User: The target is phosphoglycolate phosphatase from Pseudomonadota.

Target sequence: MNIQNVIFDWDGTLARTLDVWLDGYQRALELRNFTFQPKEIVAEFFHDHHKVPDKHPHIGFHEIAEETRKYVLQALQEVELYEGAIKTLSTLKDEKVPTSLVSSSSRRLLTSGTEVHGLSDFFQTTVAGDDGYGHKPDTRPFEEALDRMGADASRTLVIGDSHVDIWAGKALGCRTCLFAPISNNLFHNFDYLRSMNADHEIEHLPDLLECI

Starting binder: KKVTVTDEEKKKIIELMKKIKDKFEEKKAKDPEKYKLEPVSPVFDVDLIVNLLKKNPGRAAELIFMMISMARVADLNDEDVKKLEKLIKEIENR

Predicted starting complex, target first:
């Protein structure tokens, strides 16, 4: 089946935003004289925020989270991309394969990150987490992207680093690609993610071109 | 070849999925250290799959197999998981 377009995830797939959040939490914790290992930070603070005060009542999580957000908002202006991101997007553009972006990030953060790297012209459309189409793994943000592109799900490749992208892509009948670079092992249980049986798995973004 | 599902099969699928979801949440609650690096709870979105059973049974079957695979990586491979897998395989072989 020929792939005619690609839907990209942003965080952890094109942009190293997970590293920025990790640095932000680490900095905020150290300023308050707490020491956590990177894996502990991911496990304890990346998700389930309303549970954090009960589990860690003495760290002042509200202050930690607020300080982290302030740092991250500034640092995302210079966020690094994964190796080969621009090359991959450029090749898809040259081959006239439309691309879109479906992100859990806010519109402000997504726009800032894509503009800093000159990526805005690669994507036919972008859907942000606060655009009003629900949140991944809900299929609605992907449905909106497909509709704007005039694209058929069965000819669409969805690539992401997280279960939310693989689940939604499969629910819509898209081809799915798990992006699993070694540097993301800190942020994910890839044995668990592999159990989702994405159609493809790649460690390097340019290898996406062999999935089309 | 399209997958077709009877109303009786649909009810059984829903029952088994809910049991598996409850067992997974119980395992997660009993051993939070084991599940630390699962940043979002595995998606056992029974309601999504139930809606797909109506609209696109073949797509629903694919998601159910994914759910079974995810349960097994989480060390949940009991009789409910095996029954669900057997039922879906029988439906697909029809």
């Amino acid at each position: 089946m020929n792939i005619q377009n690609v839907i990209f995830d942003w965080d952890g797939t094109l942009a190293r935003t997970l590293d920025v959040w990790l640095d932000g939490y680490q900095r905020a914790l150290e300023l308050r004289n707490f020491t956590f290992q990177p894996k502990e930070i991911v496990a304890e603070f990346f998700h389930d925020h309303h549970k954090v005060p009960d589990k860690h009542p003495h760290i002042g999580f509200h202050e930690i989270a607020e300080e982290t957000r302030k740092y991250v908002l500034q640092a995302l202006q210079e966020v690094e991309l994964y190796e080969g991101a621009i090359k991959t997007l450029s090749t898809l553009k040259d081959e006239k394969v439309p691309t879109s972006l479906v992100s859990s990030s806010s519109r402000r953060l997504l726009t800032s990150g894509t503009e800093v790297h000159g990526l805005s012209d690669f994507f036919q459309t972008t859907v942000a987490g606060d655009d009003g189409y629900g949140h991944k793994p809900d299929t609605r943000p992907f449905e909106e992207a497909l509709d704007r592109m005039g694209a058929d799900a069965s000819r669409t490749l969805v690539i992401g680093d997280s279960h939310v992208d693989i689940w939604a892509g499969k629910a819509l009948g898209c081809r799915t690609c798990l992006f699993a670079p070694i540097s993301n092992n800190l942020f994910h249980n890839f044995d668990y993610l592999r159990s989702m049986n994405a159609d493809h798995e790649i460690e390097h973004l340019p290898d996406l071109l062999e999935c089309i | 070849k399209k997958v077709t599902v009877t109303d009786e099969e649909k009810k059984k699928i829903i029952e088994l999925m809910k049991k598996i979801k409850d067992k997974f949440e119980e395992k997660k609650a009993k051993d939070p250290e084991k599940y630390k690096l699962e940043p979002v709870s595995p998606v056992f979105d029974v309601d999504l799959i139930v809606n797909l059973l109506k609209k696109n049974p073949g797509r629903a079957a694919e998601l159910i197999f994914m759910m079974i695979s995810m349960a097994r990586v989480a060390d949940l491979n009991d009789e409910d998981v095996k029954k669900l897998e057997k039922l879906i395989k029988e439906i697909e072989n029809r």

Nothing here is measured; all structures and effects on binding are computed predictions.

The binder's Ile49, in helix 2, rests against the target's Trp167. Assume I49R is introduced. Is binding predicted to drop?

Expert: Yes, it is predicted to drop sharply. No reliable bound structure emerges. A charged arginine probably suits the aromatic ring poorly compared with nonpolar isoleucine.

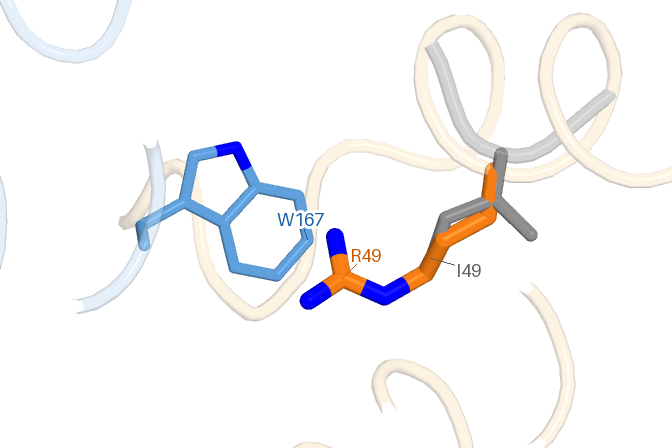
I49R laid onto the earlier pose beside target Trp167, with the old side chain gray, the new one orange and the target blue. The close-ups each come from a single predicted structure, whose polar contacts are dashed; a bond that most other predictions lack is treated as absent in the text.

User: The binder's Ser69, in helix 3, touches target Ser195 and hydrogen-bonds to its backbone. Assess whether S69A damages binding.

Expert: It does; predicted binding suffers. The binder's placement becomes uncertain, plausibly because alanine lacks the hydroxyl for that bond.

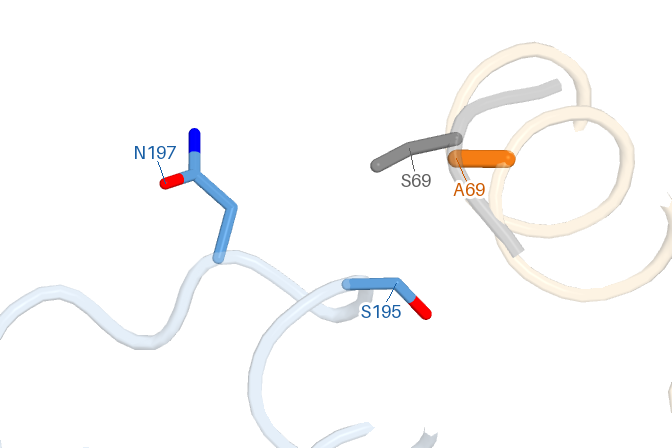
S69A with target Ser195 and Asn197.

User: The binder's loop residue Asp45 only grazes target Trp167. What is your verdict on D45M: a help, a hindrance, or neither?

Expert: A predicted help, making this the best design so far. Met45 and the binder's Met70 both settle against Trp167, and the backbone of binder Val40 gains a hydrogen bond to target Tyr192. The ring likely prefers a nonpolar neighbor to a carboxylate.

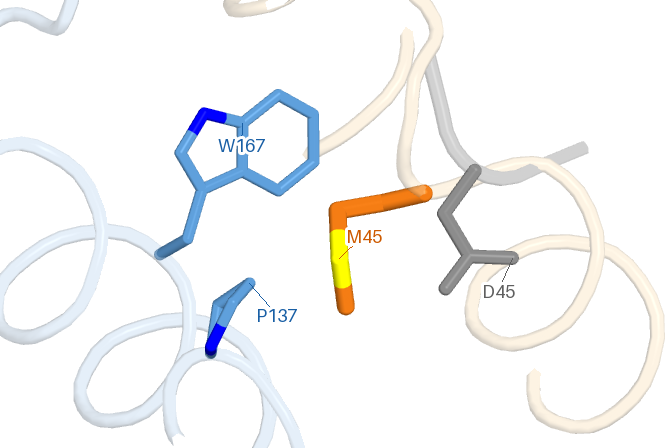
D45M with target Pro137 and Trp167.

User: The binder's Arg59, in helix 3, lies against target Ala171 and Gly173. With Met45 kept, tell me if R59V compromises binding.

Expert: Yes, predicted binding is severely compromised. There is no dependable pose to inspect, but this spot may need arginine's combination of flexible reach and a charged tip.

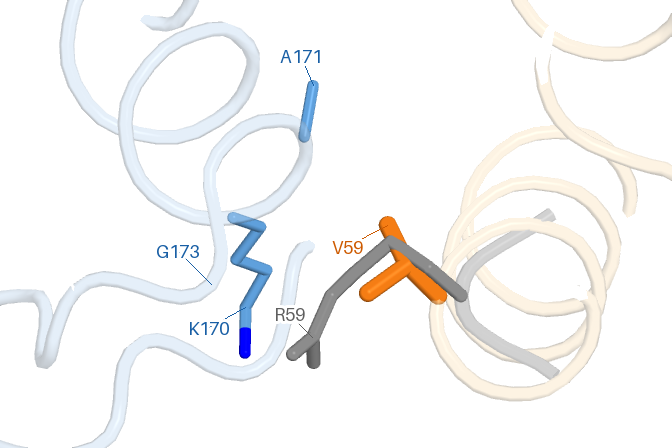
R59V with target Lys170, Ala171 and Gly173.

User: The binder's Met70, in helix 3, nestles among target Trp167, Tyr192, Ser195 and Met196. Where does M70L land relative to the best design so far?

Expert: Far below it in the predictions, with no clear docking position. Leucine is also hydrophobic, so shape is the likely problem: its branch may not fit where slender methionine does.

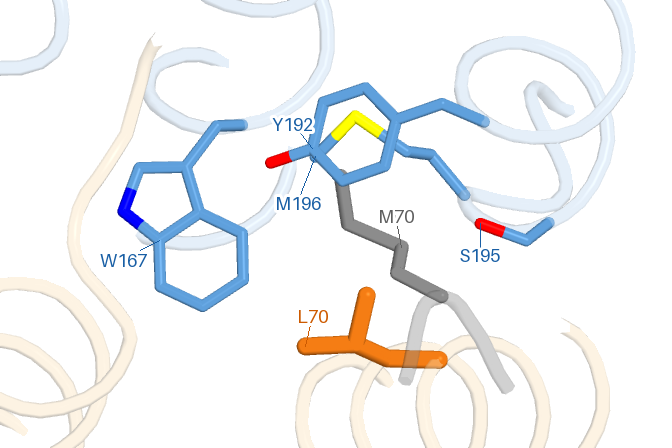
M70L with target Trp167, Tyr192, Ser195 and Met196.

User: On the same helix, Met66 contacts target Trp167, Lys170 and Met196. Assume M66Q is introduced. Is binding predicted to drop?

Expert: Yes, a steep drop is predicted, and the complex is poorly defined. Glutamine is similar in length, but its polar amide is probably costly to bury against this largely nonpolar patch.

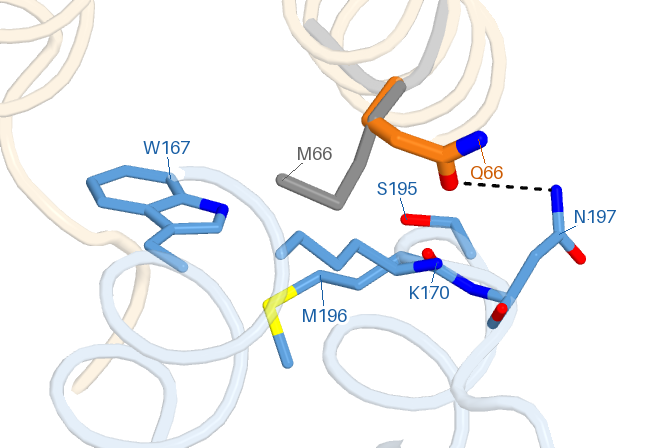
M66Q with target Trp167, Lys170 and Met196.

User: The binder's loop residue Tyr35 has no lasting contact with the target. Assess whether Y35D damages binding.

Expert: It does; modelled binding suffers. Asp35 makes no lasting contact either, while binder Leu37 picks up target His188 and Asn189, and binder Val73 picks up target Asp191. These contacts don't explain the decline.

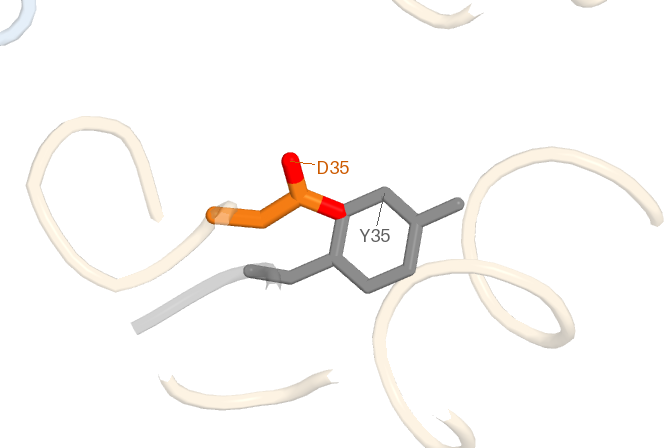
Y35D, with no target residue near enough to draw.

User: In binder helix 3, Arg59 meets target Ala171 and Gly173, while Glu62 has no consistent target partner. Are R59I and E62D together a help, a hindrance, or neither?

Expert: A large predicted hindrance, leaving no trustworthy pose. Losing arginine is the likely cause given R59V, though the two edits can't be separated here.

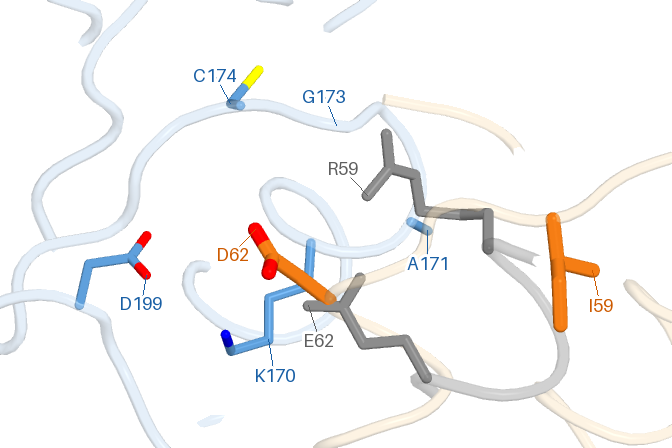
R59I and E62D with target Lys170, Ala171, Gly173 and their neighbors.

User: The binder's loop residue Phe44 leans on target Pro137 and Trp167. Tell me if F44I compromises binding.

Expert: No, predicted binding is about the same, and Phe44 stays. Ile44 keeps Pro137 but lets go of Trp167, suggesting that an aromatic ring is dispensable here.

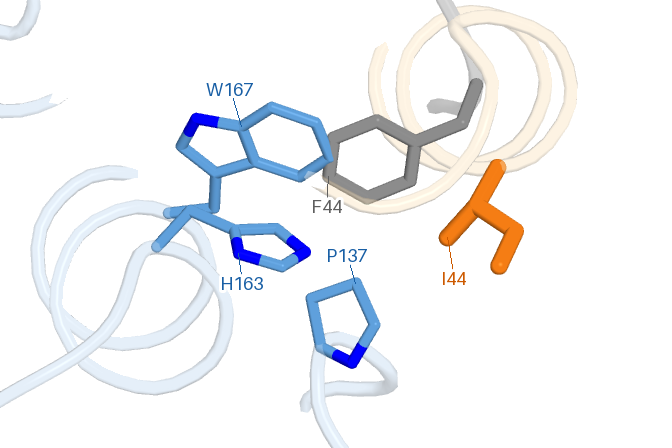
F44I with target Pro137, His163 and Trp167.

User: Pro42, in the same binder loop, just brushes target Tyr192. Where does P42S land relative to the best design so far?

Expert: Above it in predicted binding, so Ser42 is kept alongside Met45. Serine makes no persistent target contact, and binder Val40 loses touch with target His163, so the contacts don't account for the gain. Removing proline's constraint may let the loop settle better.

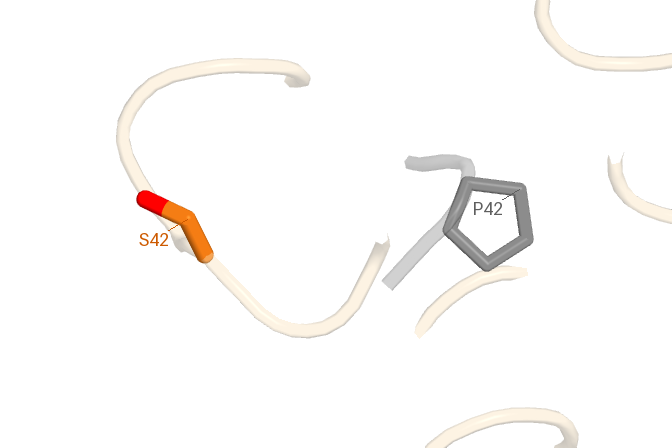
P42S, with the old binder laid onto the new pose and no target residue near enough to draw.

User: In that loop, Lys36 touches target Ala43, while Glu38 hydrogen-bonds to target Asn189 and rests on target Tyr192. Assume K36H and E38I are introduced together. Is binding predicted to drop?

Expert: No, it's predicted to rise, and both edits carry forward. His36 meets target Lys39 and forms a backbone hydrogen bond to Asn189, while Ile38 lies against Asn189 and Tyr192. Binder Glu33 trades a like-charge approach to target Glu44 for a salt bridge with Lys39. The binder's Leu37 gains Asn189 and its Val43 gains Tyr192, though its Ser69 stops packing against target Ser195. Better charge pairing and packing probably help, but neither edit can be credited alone.

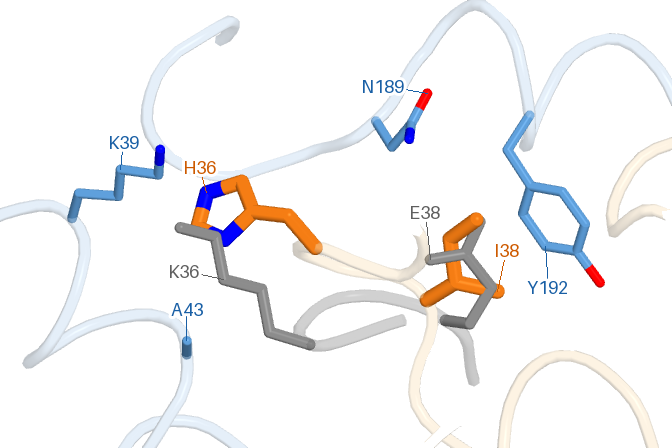
K36H and E38I with target Lys39, Ala43, Asn189 and Tyr192.

User: Between those binder positions, Leu37 contacts target Val42, Ala43, Phe187, His188 and Asn189. Assess whether L37F damages binding.

Expert: It does; binding is expected to suffer. Phe37 retains only Phe187 and Asn189. The binder's Glu33 loses its salt bridge, and its His36 exchanges target Lys39 and the Asn189 hydrogen bond for contact with Ala43. New contacts from binder Pro39 to target His163 and binder Arg59 to target Leu172 don't compensate. The bulkier ring probably displaces the loop.

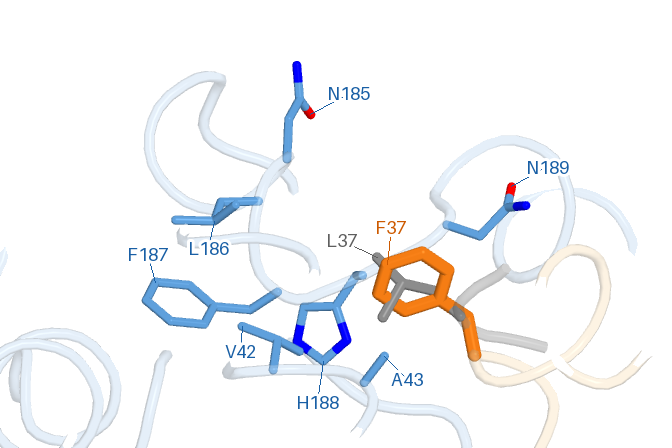
L37F with target Val42, Ala43, Phe187, His188 and Asn189.

User: The binder's Leu63, in helix 3, sits against target Trp167, Lys170 and Ala171. What is your verdict on L63A: a help, a hindrance, or neither?

Expert: A major hindrance, as modelled. Ala63 reaches only Trp167, and binder Glu33 loses its salt bridge. Alanine likely leaves a gap in the hydrophobic packing.

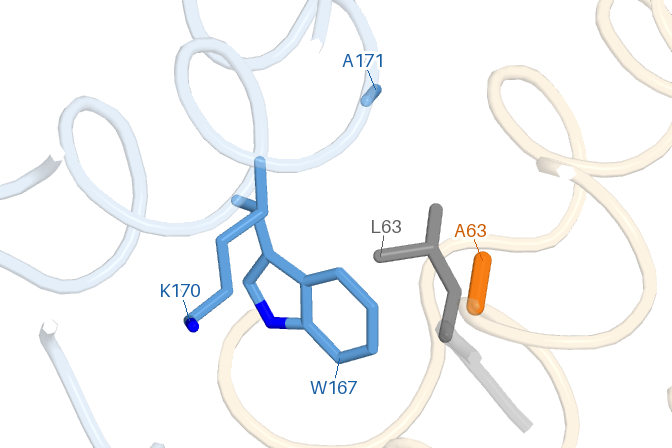
L63A with target Trp167, Lys170 and Ala171.

User: The binder's Arg59 still touches target Ala171 and Gly173. Tell me if R59W compromises binding.

Expert: Yes, predicted binding is badly compromised. Trp59 keeps only Ala171, and binder Leu37 loses target Asn189. Bulk apparently cannot replace arginine's flexibility or charge.

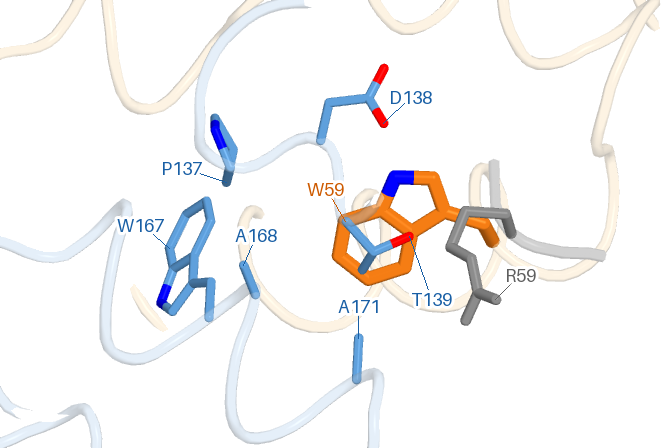
R59W, with the old binder laid onto the new pose, near target Pro137, Trp167 and Ala171.

User: The binder's loop residue Met45 now rests on target Pro137 and Trp167. Where does M45P land relative to the best design so far?

Expert: Above it in the predictions, so proline is kept. Pro45 touches only Trp167, and binder Ile49 loses its contact with that ring, so added contact isn't the explanation. Proline may steady the loop while still offering a nonpolar surface.

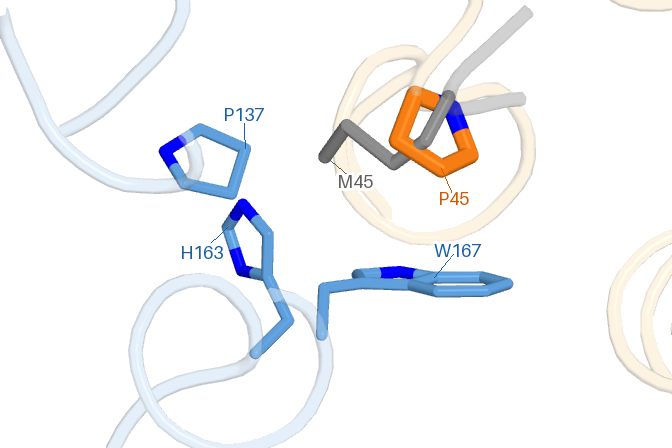
M45P with target Pro137, His163 and Trp167.

User: Which design is best overall, and what does this target want from a binder?

Expert: The best design differs from the start by K36H, E38I, P42S and D45P. Its predicted binding is far better, and its interface is modelled with confidence.

Final sequence: KKVTVTDEEKKKIIELMKKIKDKFEEKKAKDPEKYHLIPVSSVFPVDLIVNLLKKNPGRAAELIFMMISMARVADLNDEDVKKLEKLIKEIENR

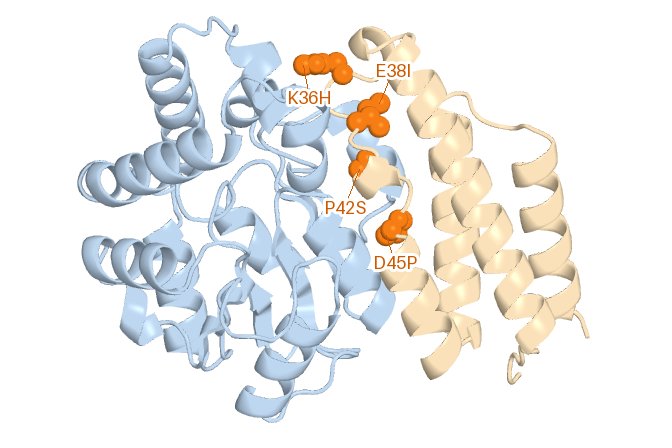
The whole final complex, with the target pale blue, the binder pale orange and side chains that differ from the start as orange spheres.

The predictions favor nonpolar cover for the target surface around Trp167, Ala171, Tyr192 and Met196. Binder helix 3 supplies much of it through Leu63, Met66 and Met70, flanked by Arg59, which outperforms every replacement tried.

In the binder's loop, they favor leucine at 37, serine over proline at 42, and a nonpolar residue at 45, with proline ahead of methionine. His36 and Ile38 are favored as a pair, accompanied by a salt bridge from binder Glu33 to target Lys39. Position 44 accepts phenylalanine or isoleucine.

The binder edits they disfavor most are shrinking Leu63, making Met66 polar, swapping Met70 for branched leucine, putting arginine at 49 and making Arg59 hydrophobic. Less severely, they penalize phenylalanine at 37, aspartate at 35 and removing the hydroxyl from Ser69.